Designing an antibody Fv against a conifer glutaredoxin domain

How does an antibody grip a surface where acids, lysines and an exposed aromatic ring lie close together? Charged groups give up water reluctantly and need partners when buried, while nonpolar ones need a close-fitting cover. That was the problem at this largely helical, loop-bordered site on a glutaredoxin domain-containing protein from Pinidae.

Target sequence: MGSLVIPEFVALSAQKFHHPLTATQSRSHGYGIISMCASVGSQIEFSIKDKISENPLIIYSKTRCPYCRAVKTLFNRLGVKPVVVELDELGPAQYQLKNALKRLTGQSTVPNIFIGGKHIGGCSETMALHKKGELIPLLSASGLKVS

Starting Fv: VH: DVQLQESGPSLVKPSQTLSLTCSVTGDSITSDSWSWIRKFPGNRLEYMGYVNDQGFLRYNPSLKSRISITRDTSKNQYYLDLNSVTTEDTATYYCANFSLNYWGQGTLVTVSA VL: DIVLTQSPATLSVTPGNSVSLSCRASQSVEDMLHWYQQKSHESPRLLIKYASYLVSGIPSRFSGSGSGTDFTLSINSVETEDFGMYFCQQRSVFSSTFGGGTKLEIK

Predicted starting complex, target first:
């Protein structure tokens, strides 16, 4: 299963002679975004972006959520198999992942659904797209074969 | 610790199929997604396509039906087939993971009569 | 169909000086822009991902900035091992595309 995992956190530094920058031994923290070690939250956001990019259909879910079950059933009926990340199986890491999803999409609830790298929303939004005849074209545009 | 190595012929005749193998060691190919990239003379890079960890395939439209990427999980290898090659397909071919942070050494394939 | 234009094509620098390399996209790629280094006879090496995230193991003298269409790779106090080709890559729209490269060479 291509489930999302929590990324590891690392940093490095180096120095050279004579220029005031090297004499101060300062890392390039003048642009906190540019040269800083990524925070745990930023690393998790990048991991989510990677997963939604490589997987044409991914659902962030909980194992006992009825709305999650409803969308999984819909996709199964359409003959497509989503990649599913069950948040409640991640232990404490689920809260960091939920917060990262909220920062990326504005949504912290499950199901949280992405097709072709685009945020679809939850169960209601997915069902609405299907009712309008727009879900199958979106799945096909992501490269999935809908049966 | 993850290592990739391309193998295959260095010379292919026009109209034939270019076939390359990427051997992956240090991790299972089912735990990542895997790409083919090529570098033409003149330092131009082209992303050719990938296969994800579920077997989903996506190809550069410029290659259309000429390209095929397959896997053999029992050998921990994945493959590139490029059909109907011309001299314009002469390039150094790289295998890499999807995020492009692990690359093979590259193999030069010359298409010539 | 996103074109990435890198400039300059060649940049000559004396070691110890700092440089900036430009990558401009034909349409917004948001932060989905990555930078690679390729030295002679080596495979490309990922330096920066998502415009500004320094990859583990890459020296802190490398940094990235920008979003949307205009991106910069900066090398503070260039060292002799930094000479080679630099490529940007967008992953906002499939198929991913690369810039034409900037050659960094000794002055």
């Amino acid at each position: 299963m291509g489930s999302l995992v929590i990324p590891e956190f690392v940093a490095l530094s180096a120095q050279k002679f004579h220029h005031p920058l090297t004499a101060t031994q300062s890392r390039s923290h003048g642009y906190g975004i540019i040269s800083m070690c990524a925070s745990v939250g930023s690393q998790i956001e990048f991991s989510i972006k990677d997963k939604i990019s490589e997987n044409p259909l991914i659902i962030y879910s909980k194992t006992r959520c009825p709305y999650c079950r409803a969308v999984k059933t819909l996709f199964n009926r359409l003959g497509v198999k989503p990649v599913v990340v069950e948040l409640d199986e991640l232990g404490p890491a689920q809260y960091q992942l939920k917060n990262a999803l909220k920062r990326l999409t504005g949504q912290s609830t499950v199901p949280n659904i992405f097709i072709g790298g685009k945020h679809i929303g939850g169960c209601s939004e997915t069902m609405a797209l299907h009712k309008k005849g727009e879900l199958i074209p979106l799945l096909s545009a992501s490269g999935l074969k809908v049966s | 610790d993850v290592q990739l190595q391309e193998s295959g012929p260095s010379l292919v005749k026009p109209s034939q199929t270019l076939s390359l193998t990427c051997s992956v060691t240090g991790d299972s190919i089912t735990s990542d997604s895997w790409s083919w990239i090529r570098k033409f003379p003149g330092n131009r890079l082209e992303y050719m396509g990938y296969v994800n960890d579920q077997g989903f395939l996506r190809y550069n439209p410029s290659l259309k039906s000429r390209i095929s990427i397959t896997r053999d999980t029992s050998k921990n290898q994945y493959y590139l087939d490029l059909n109907s090659v011309t001299t314009e397909d002469t390039a150094t071919y790289y295998c890499a993971n999807f995020s492009l942070n692990y690359w093979g050494q590259g193999t030069l394939v010359t298409v010539s009569a | 169909d996103i074109v990435l234009t890198q400039s300059p094509a060649t940049l000559s620098v004396t070691p110890g000086n700092s440089v900036s390399l430009s990558c401009r996209a034909s349409q917004s790629v948001e932060d989905m822009l990555h930078w690679y280094q390729q030295k002679s006879h080596e495979s490309p090496r990922l330096l920066i991902k998502y415009a500004s995230y320094l990859v583990s193991g890459i020296p802190s003298r490398f940094s990235g900035s920008g979003s949307g269409t205009d991106f910069t790779l900066s090398i503070n106090s260039v060292e002799t091992e930094d000479f080679g080709m630099y490529f940007c890559q967008q992953r906002s729209v499939f198929s991913s595309t690369f810039g034409g490269g900037t050659k960094l060479e000794i002055k």

All structures and binding effects here were predicted by a model, and none was measured. Numbering is sequential along each chain rather than by an antibody scheme. Each design was built on, and compared with, the best so far, called the template.

Design 1. Heavy-chain Ser33Lys was examined for binding, and the prediction was a large loss relative to the starting template. The serine, in CDR-H1, had hydrogen-bonded to target Glu54. Lysine might seem a natural partner for that acid, but no reliable pose emerged. I suspect it was too long for the space.

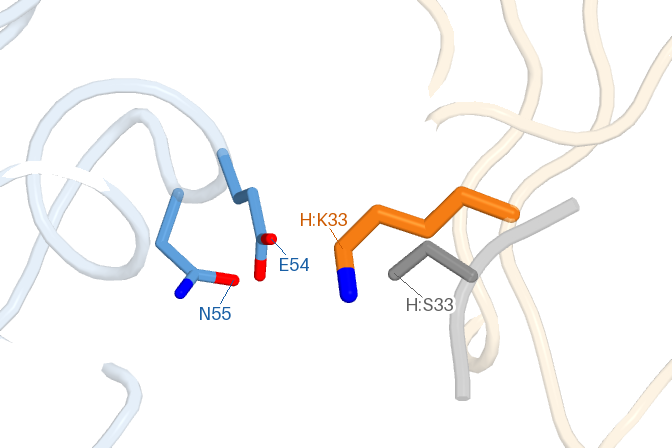
Heavy-chain Ser33Lys, with the old side chain in gray, the new one in orange, and target Glu54 and Asn55 in blue. These views use one predicted model apiece and draw its polar contacts as dashes; some don't hold up in repeat predictions, and the text doesn't count them.

Design 2. As I read the prediction, heavy-chain Ser33Thr with heavy-chain Arg58Gly was a severe loss for binding. Threonine added a methyl beside the hydroxyl that had engaged target Glu54, while glycine removed a CDR-H2 side chain that had hydrogen-bonded to the backbone of target Ala141. The complex could not be modelled confidently, and either swap could have been responsible.

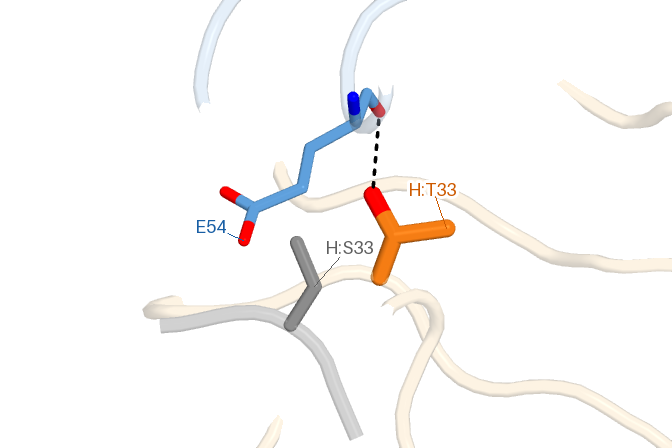
Heavy-chain Ser33Thr beside target Glu54.

Design 3. As a result of light-chain Tyr50Val, predicted affinity fell sharply. This CDR-L2 tyrosine had lain against target Phe46 and Lys49 and hydrogen-bonded to target Asp50. The variant's placement was uncertain, but valine, short and without a hydroxyl, could probably do neither job.

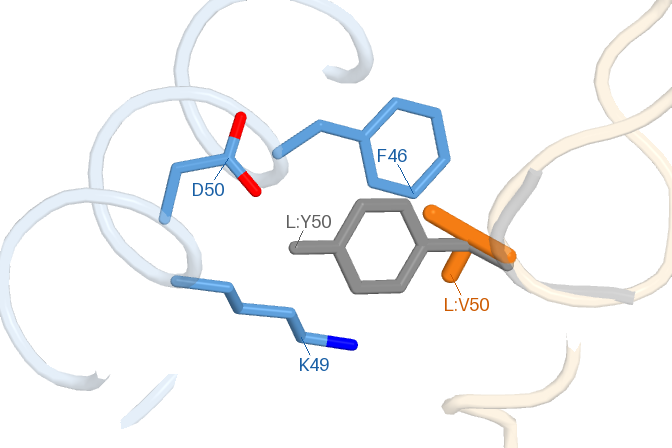
Light-chain Tyr50Val laid onto the template's pose, with target Phe46, Lys49 and Asp50.

Design 4. For heavy-chain Asn52Gln with light-chain Lys49Tyr, computed binding came out below the template's. In CDR-H2, glutamine kept the asparagine's hydrogen bond to target Asn55 but lost the one to the backbone of target Glu54. The new framework tyrosine reached target Phe46, where lysine had made no stable contact. However, the pose moved, separating heavy-chain Phe56 from target Gly143 and heavy-chain Phe98 from target Ser53. Those losses may have outweighed the new packing.

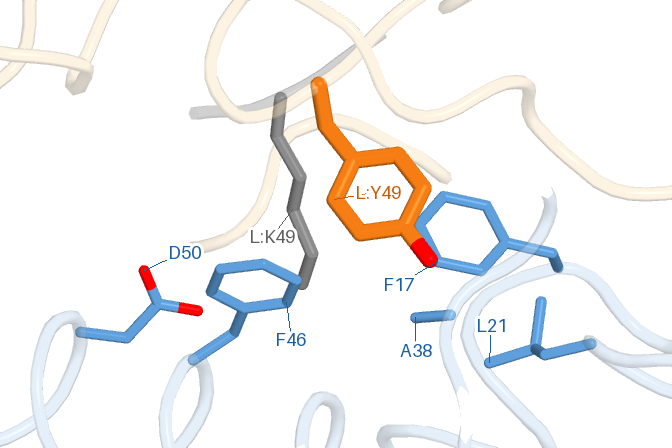
Light-chain Lys49Tyr with target residues including Ala38, Phe46 and Asp50.

Design 5. The way I saw it, heavy-chain Ser99Arg was a predicted gain for binding. The CDR-H3 serine had only grazed target Asp50. In a shifted pose, arginine lay against that residue and formed salt bridges with both it and target Glu54. Pairing one broad cation with two acids apparently outweighed the like charge of nearby target Lys51. This design became the template.

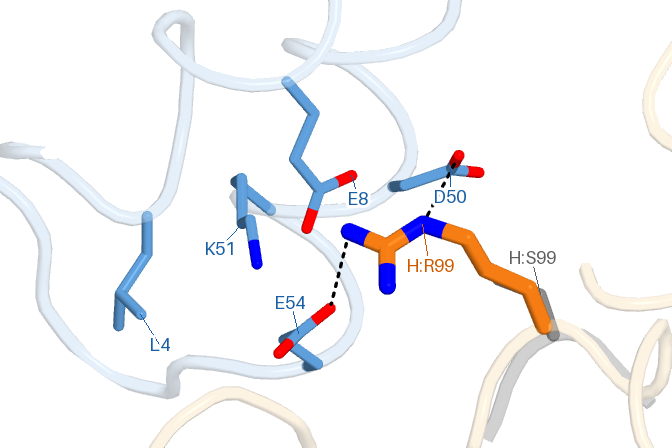
Heavy-chain Ser99Arg with target Glu8, Asp50, Lys51 and Glu54.

Design 6. With heavy-chain Phe56Trp, modelled affinity was lost. In the template, this CDR-H2 phenylalanine covered target Pro56, Gly143 and Leu144, all in loops. Tryptophan kept only the proline, suggesting that the larger ring fitted the patch less well.

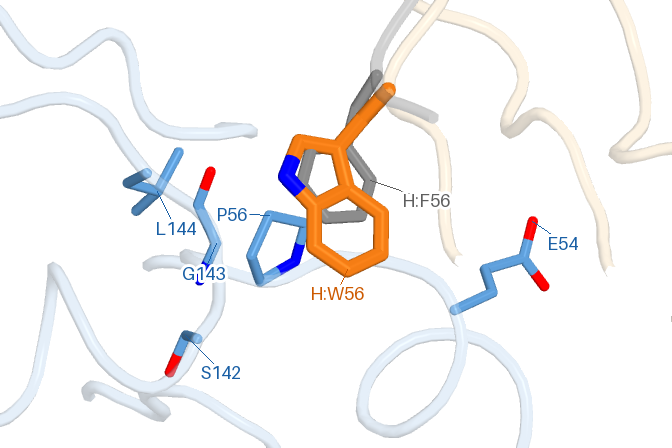
Heavy-chain Phe56Trp with target Pro56, Gly143 and Leu144.

Design 7. Binding was computed for heavy-chain Arg58Leu, and the result was a loss against the template. Arginine had donated a hydrogen bond to the backbone of target Ala141. Leucine has no side-chain donor and merely brushed target Ser142 and Gly143, so it seems to have given up a polar anchor for very little packing.

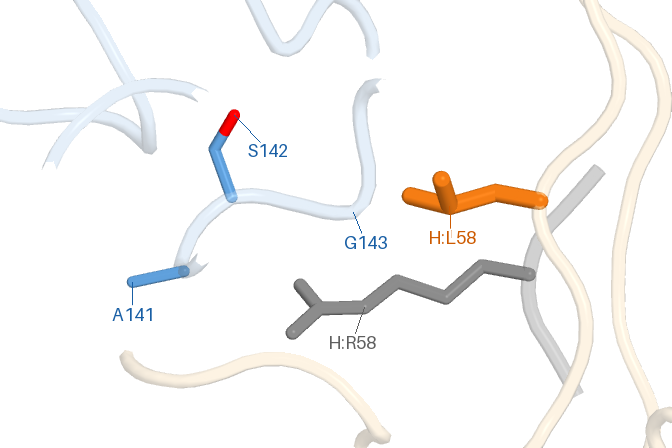
Heavy-chain Arg58Leu with target Ala141, Ser142 and Gly143.

Design 8. I read heavy-chain Phe56Trp with light-chain Tyr53Phe as a loss for predicted binding. Tryptophan this time held only target Leu144. The CDR-L2 tyrosine had contacted target Ala38, Gln43 and Phe46 and hydrogen-bonded to the glutamine, whereas phenylalanine retained just Phe46. The hydroxyl may have mattered, but the tryptophan had already been unfavorable alone.

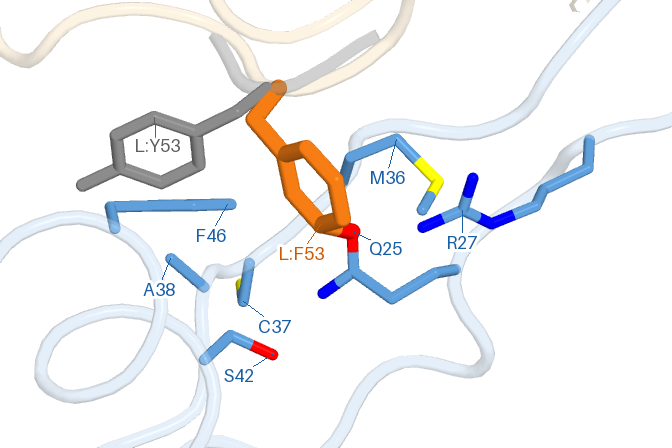
Light-chain Tyr53Phe with target residues including Ala38, Ser42 and Phe46.

Design 9. As a result of heavy-chain Gln54Asn and Phe56Trp together, expected affinity declined. The CDR-H2 glutamine had skimmed target Leu4 and Val83, and the shorter asparagine skimmed only Val83. The pose shifted, with tryptophan covering target Pro56 and Gly143 but missing Leu144, again an incomplete substitute for phenylalanine.

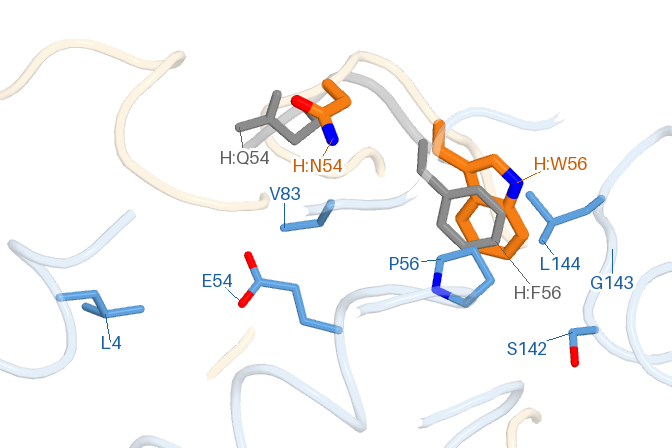
Heavy-chain Gln54Asn and Phe56Trp with target Leu4, Pro56, Val83, Gly143 and Leu144.

Design 10. Heavy-chain Arg99Met with light-chain Asp31Asn was examined next, and predicted binding fell far below the template's. Both swaps removed charges: the arginine had bridged target Asp50 and Glu54, and the CDR-L1 aspartate had paired with target Lys49. With two changes and no trustworthy pose, I could not apportion the loss.

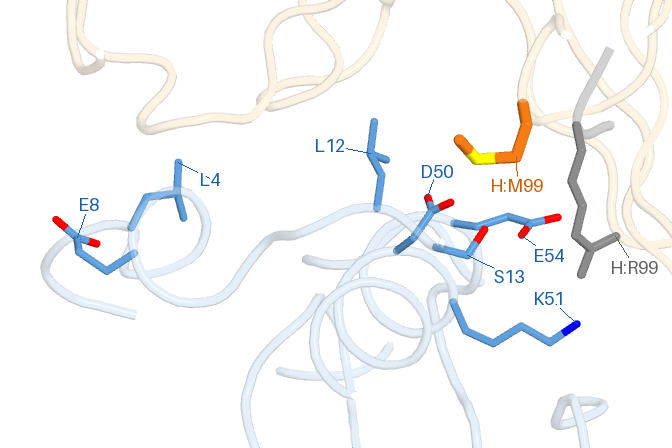
Heavy-chain Arg99Met with target Glu8, Asp50, Lys51 and Glu54.

Design 11. To my eye, light-chain Ser92Asn was close to a non-event for modelled binding. The CDR-L3 serine had lacked a consistent partner, and asparagine hydrogen-bonded to target Lys118. Heavy-chain Arg58 also picked up target Ser142, and light-chain Lys49 met target Phe46. The contacts did not explain why these additions brought no benefit. The template stayed unchanged.

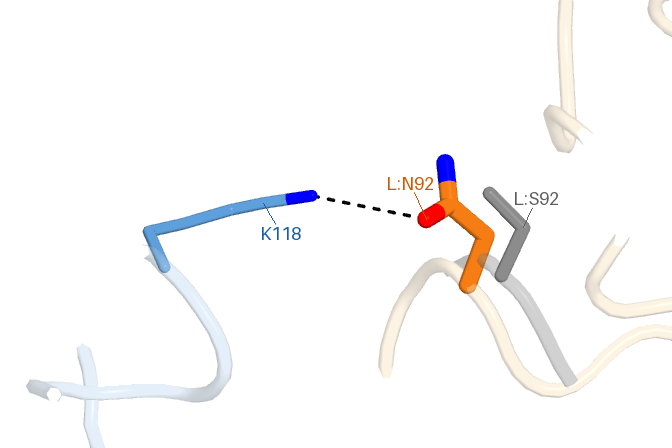
Light-chain Ser92Asn with target Lys118.

Design 12. Following heavy-chain Arg99Gln and light-chain Ser56Val, predicted affinity dropped. In an altered pose, glutamine still rested against target Asp50, but the salt bridges to it and target Glu54 were gone. Light-chain position 56, in CDR-L2, made no lasting contact before or after, so the missing charge was the likelier cause, though it was not isolated.

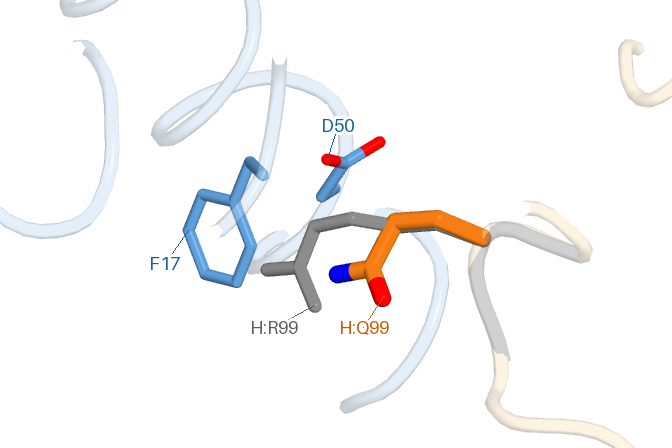
Heavy-chain Arg99Gln with target Phe17 and Asp50, the old binder laid onto the new pose.

Design 13. For heavy-chain Phe56Ser, the binding prediction was a large loss relative to the template. Serine kept none of the ring's contacts with target Pro56, Gly143 and Leu144, and the pose moved. Taken with the tryptophan designs, this suggested a patch that needed a nonpolar cover of about phenylalanine's size.

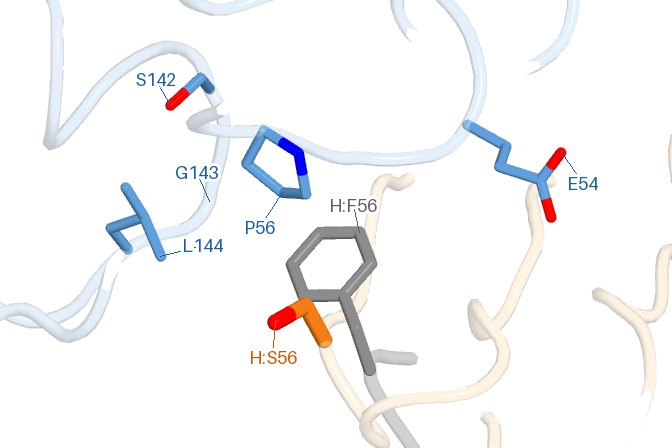
Heavy-chain Phe56Ser with target Pro56, Gly143 and Leu144.

Design 14. As I saw it, light-chain Asp31Ser was a gain for computed binding. The salt bridge to target Lys49 disappeared, and serine settled against target Phe46 in a shifted pose, as did light-chain Met32. Heavy-chain Ser33 and Gln54 gained packing with target Glu54 and Lys81, respectively, and heavy-chain Asp53 escaped the like charge of target Glu54. Heavy-chain Phe56 lost target Leu144, and heavy-chain Phe98 lost target Ser53. The new seating was apparently worth more than the contacts surrendered, and this design became the template.

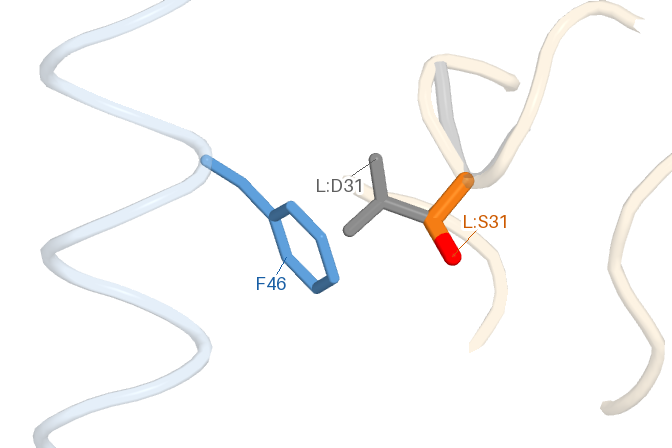
Light-chain Asp31Ser with target Phe46, the old binder laid onto the new pose.

Design 15. As a result of heavy-chain Asp53Ser and light-chain Ser92Asn, predicted affinity rose. The CDR-H2 aspartate had lightly touched target Gly2 and Val83, and serine just brushed Val83. Light-chain position 92 had no persistent partner either way, so direct contacts did not explain the gain. Shedding a negative charge near an acidic surface may have helped, since Ser92Asn alone had been neutral, but that was on an earlier template. Both swaps were kept.

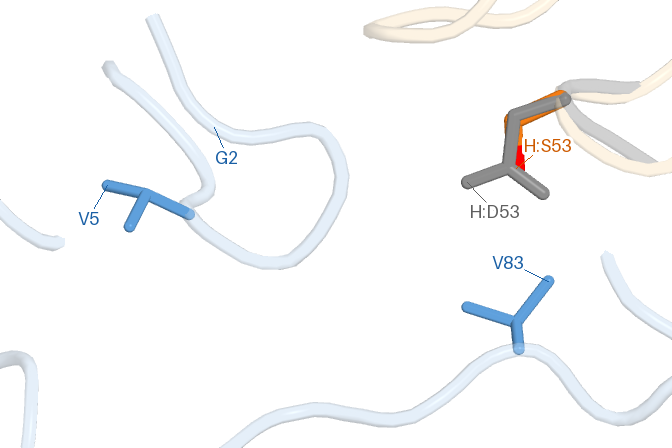
Heavy-chain Asp53Ser with target Gly2, Val5 and Val83.

Design 15 was the best overall, with a confidently modelled interface and far better predicted binding than the start. It carried heavy-chain Asp53Ser and Ser99Arg, and light-chain Asp31Ser and Ser92Asn.

Final Fv: VH: DVQLQESGPSLVKPSQTLSLTCSVTGDSITSDSWSWIRKFPGNRLEYMGYVNSQGFLRYNPSLKSRISITRDTSKNQYYLDLNSVTTEDTATYYCANFRLNYWGQGTLVTVSA VL: DIVLTQSPATLSVTPGNSVSLSCRASQSVESMLHWYQQKSHESPRLLIKYASYLVSGIPSRFSGSGSGTDFTLSINSVETEDFGMYFCQQRNVFSSTFGGGTKLEIK

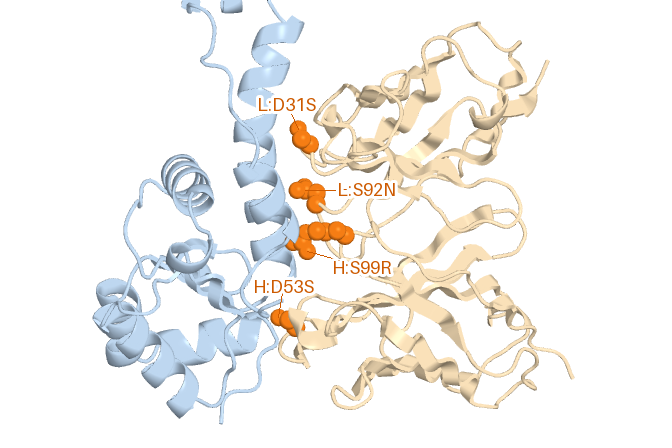
The whole final complex, with the target pale blue, the binder pale orange, and side chains that differ from the start as orange spheres.

At the target's acidic cluster, the predictions favored a long cation surrounded by neutral hydrogen-bonding groups. Heavy-chain Arg99 ended up bridging target Glu8, Asp50 and Glu54, with light-chain Arg91 also on Asp50. Heavy-chain Ser33 and Tyr50 hydrogen-bonded to target Glu54, and heavy-chain Asn52 to target Asn55. Heavy-chain position 58 did best with arginine, a long donor that finally reached the backbone of target Ser53.

At the nonpolar patches, they favored well-fitted rings: heavy-chain Phe56 over target Pro56 and Gly143, and light-chain Tyr50 and Tyr53 around target Phe46, both also making hydrogen bonds. Small, neutral serine was preferred to aspartate at light-chain position 31, and possibly at heavy-chain 53; target Lys49 still found a partner in light-chain Glu30.

The predictions argued against lysine at heavy-chain 33, a larger or much smaller residue at heavy-chain 56, leucine at heavy-chain 58, and valine in place of the ring at light-chain 50. Neutral replacements for heavy-chain Arg99 also fared poorly, though always alongside another swap. A new contact was no guarantee of better predicted binding, so each swap was best judged by how the whole interface settled around it.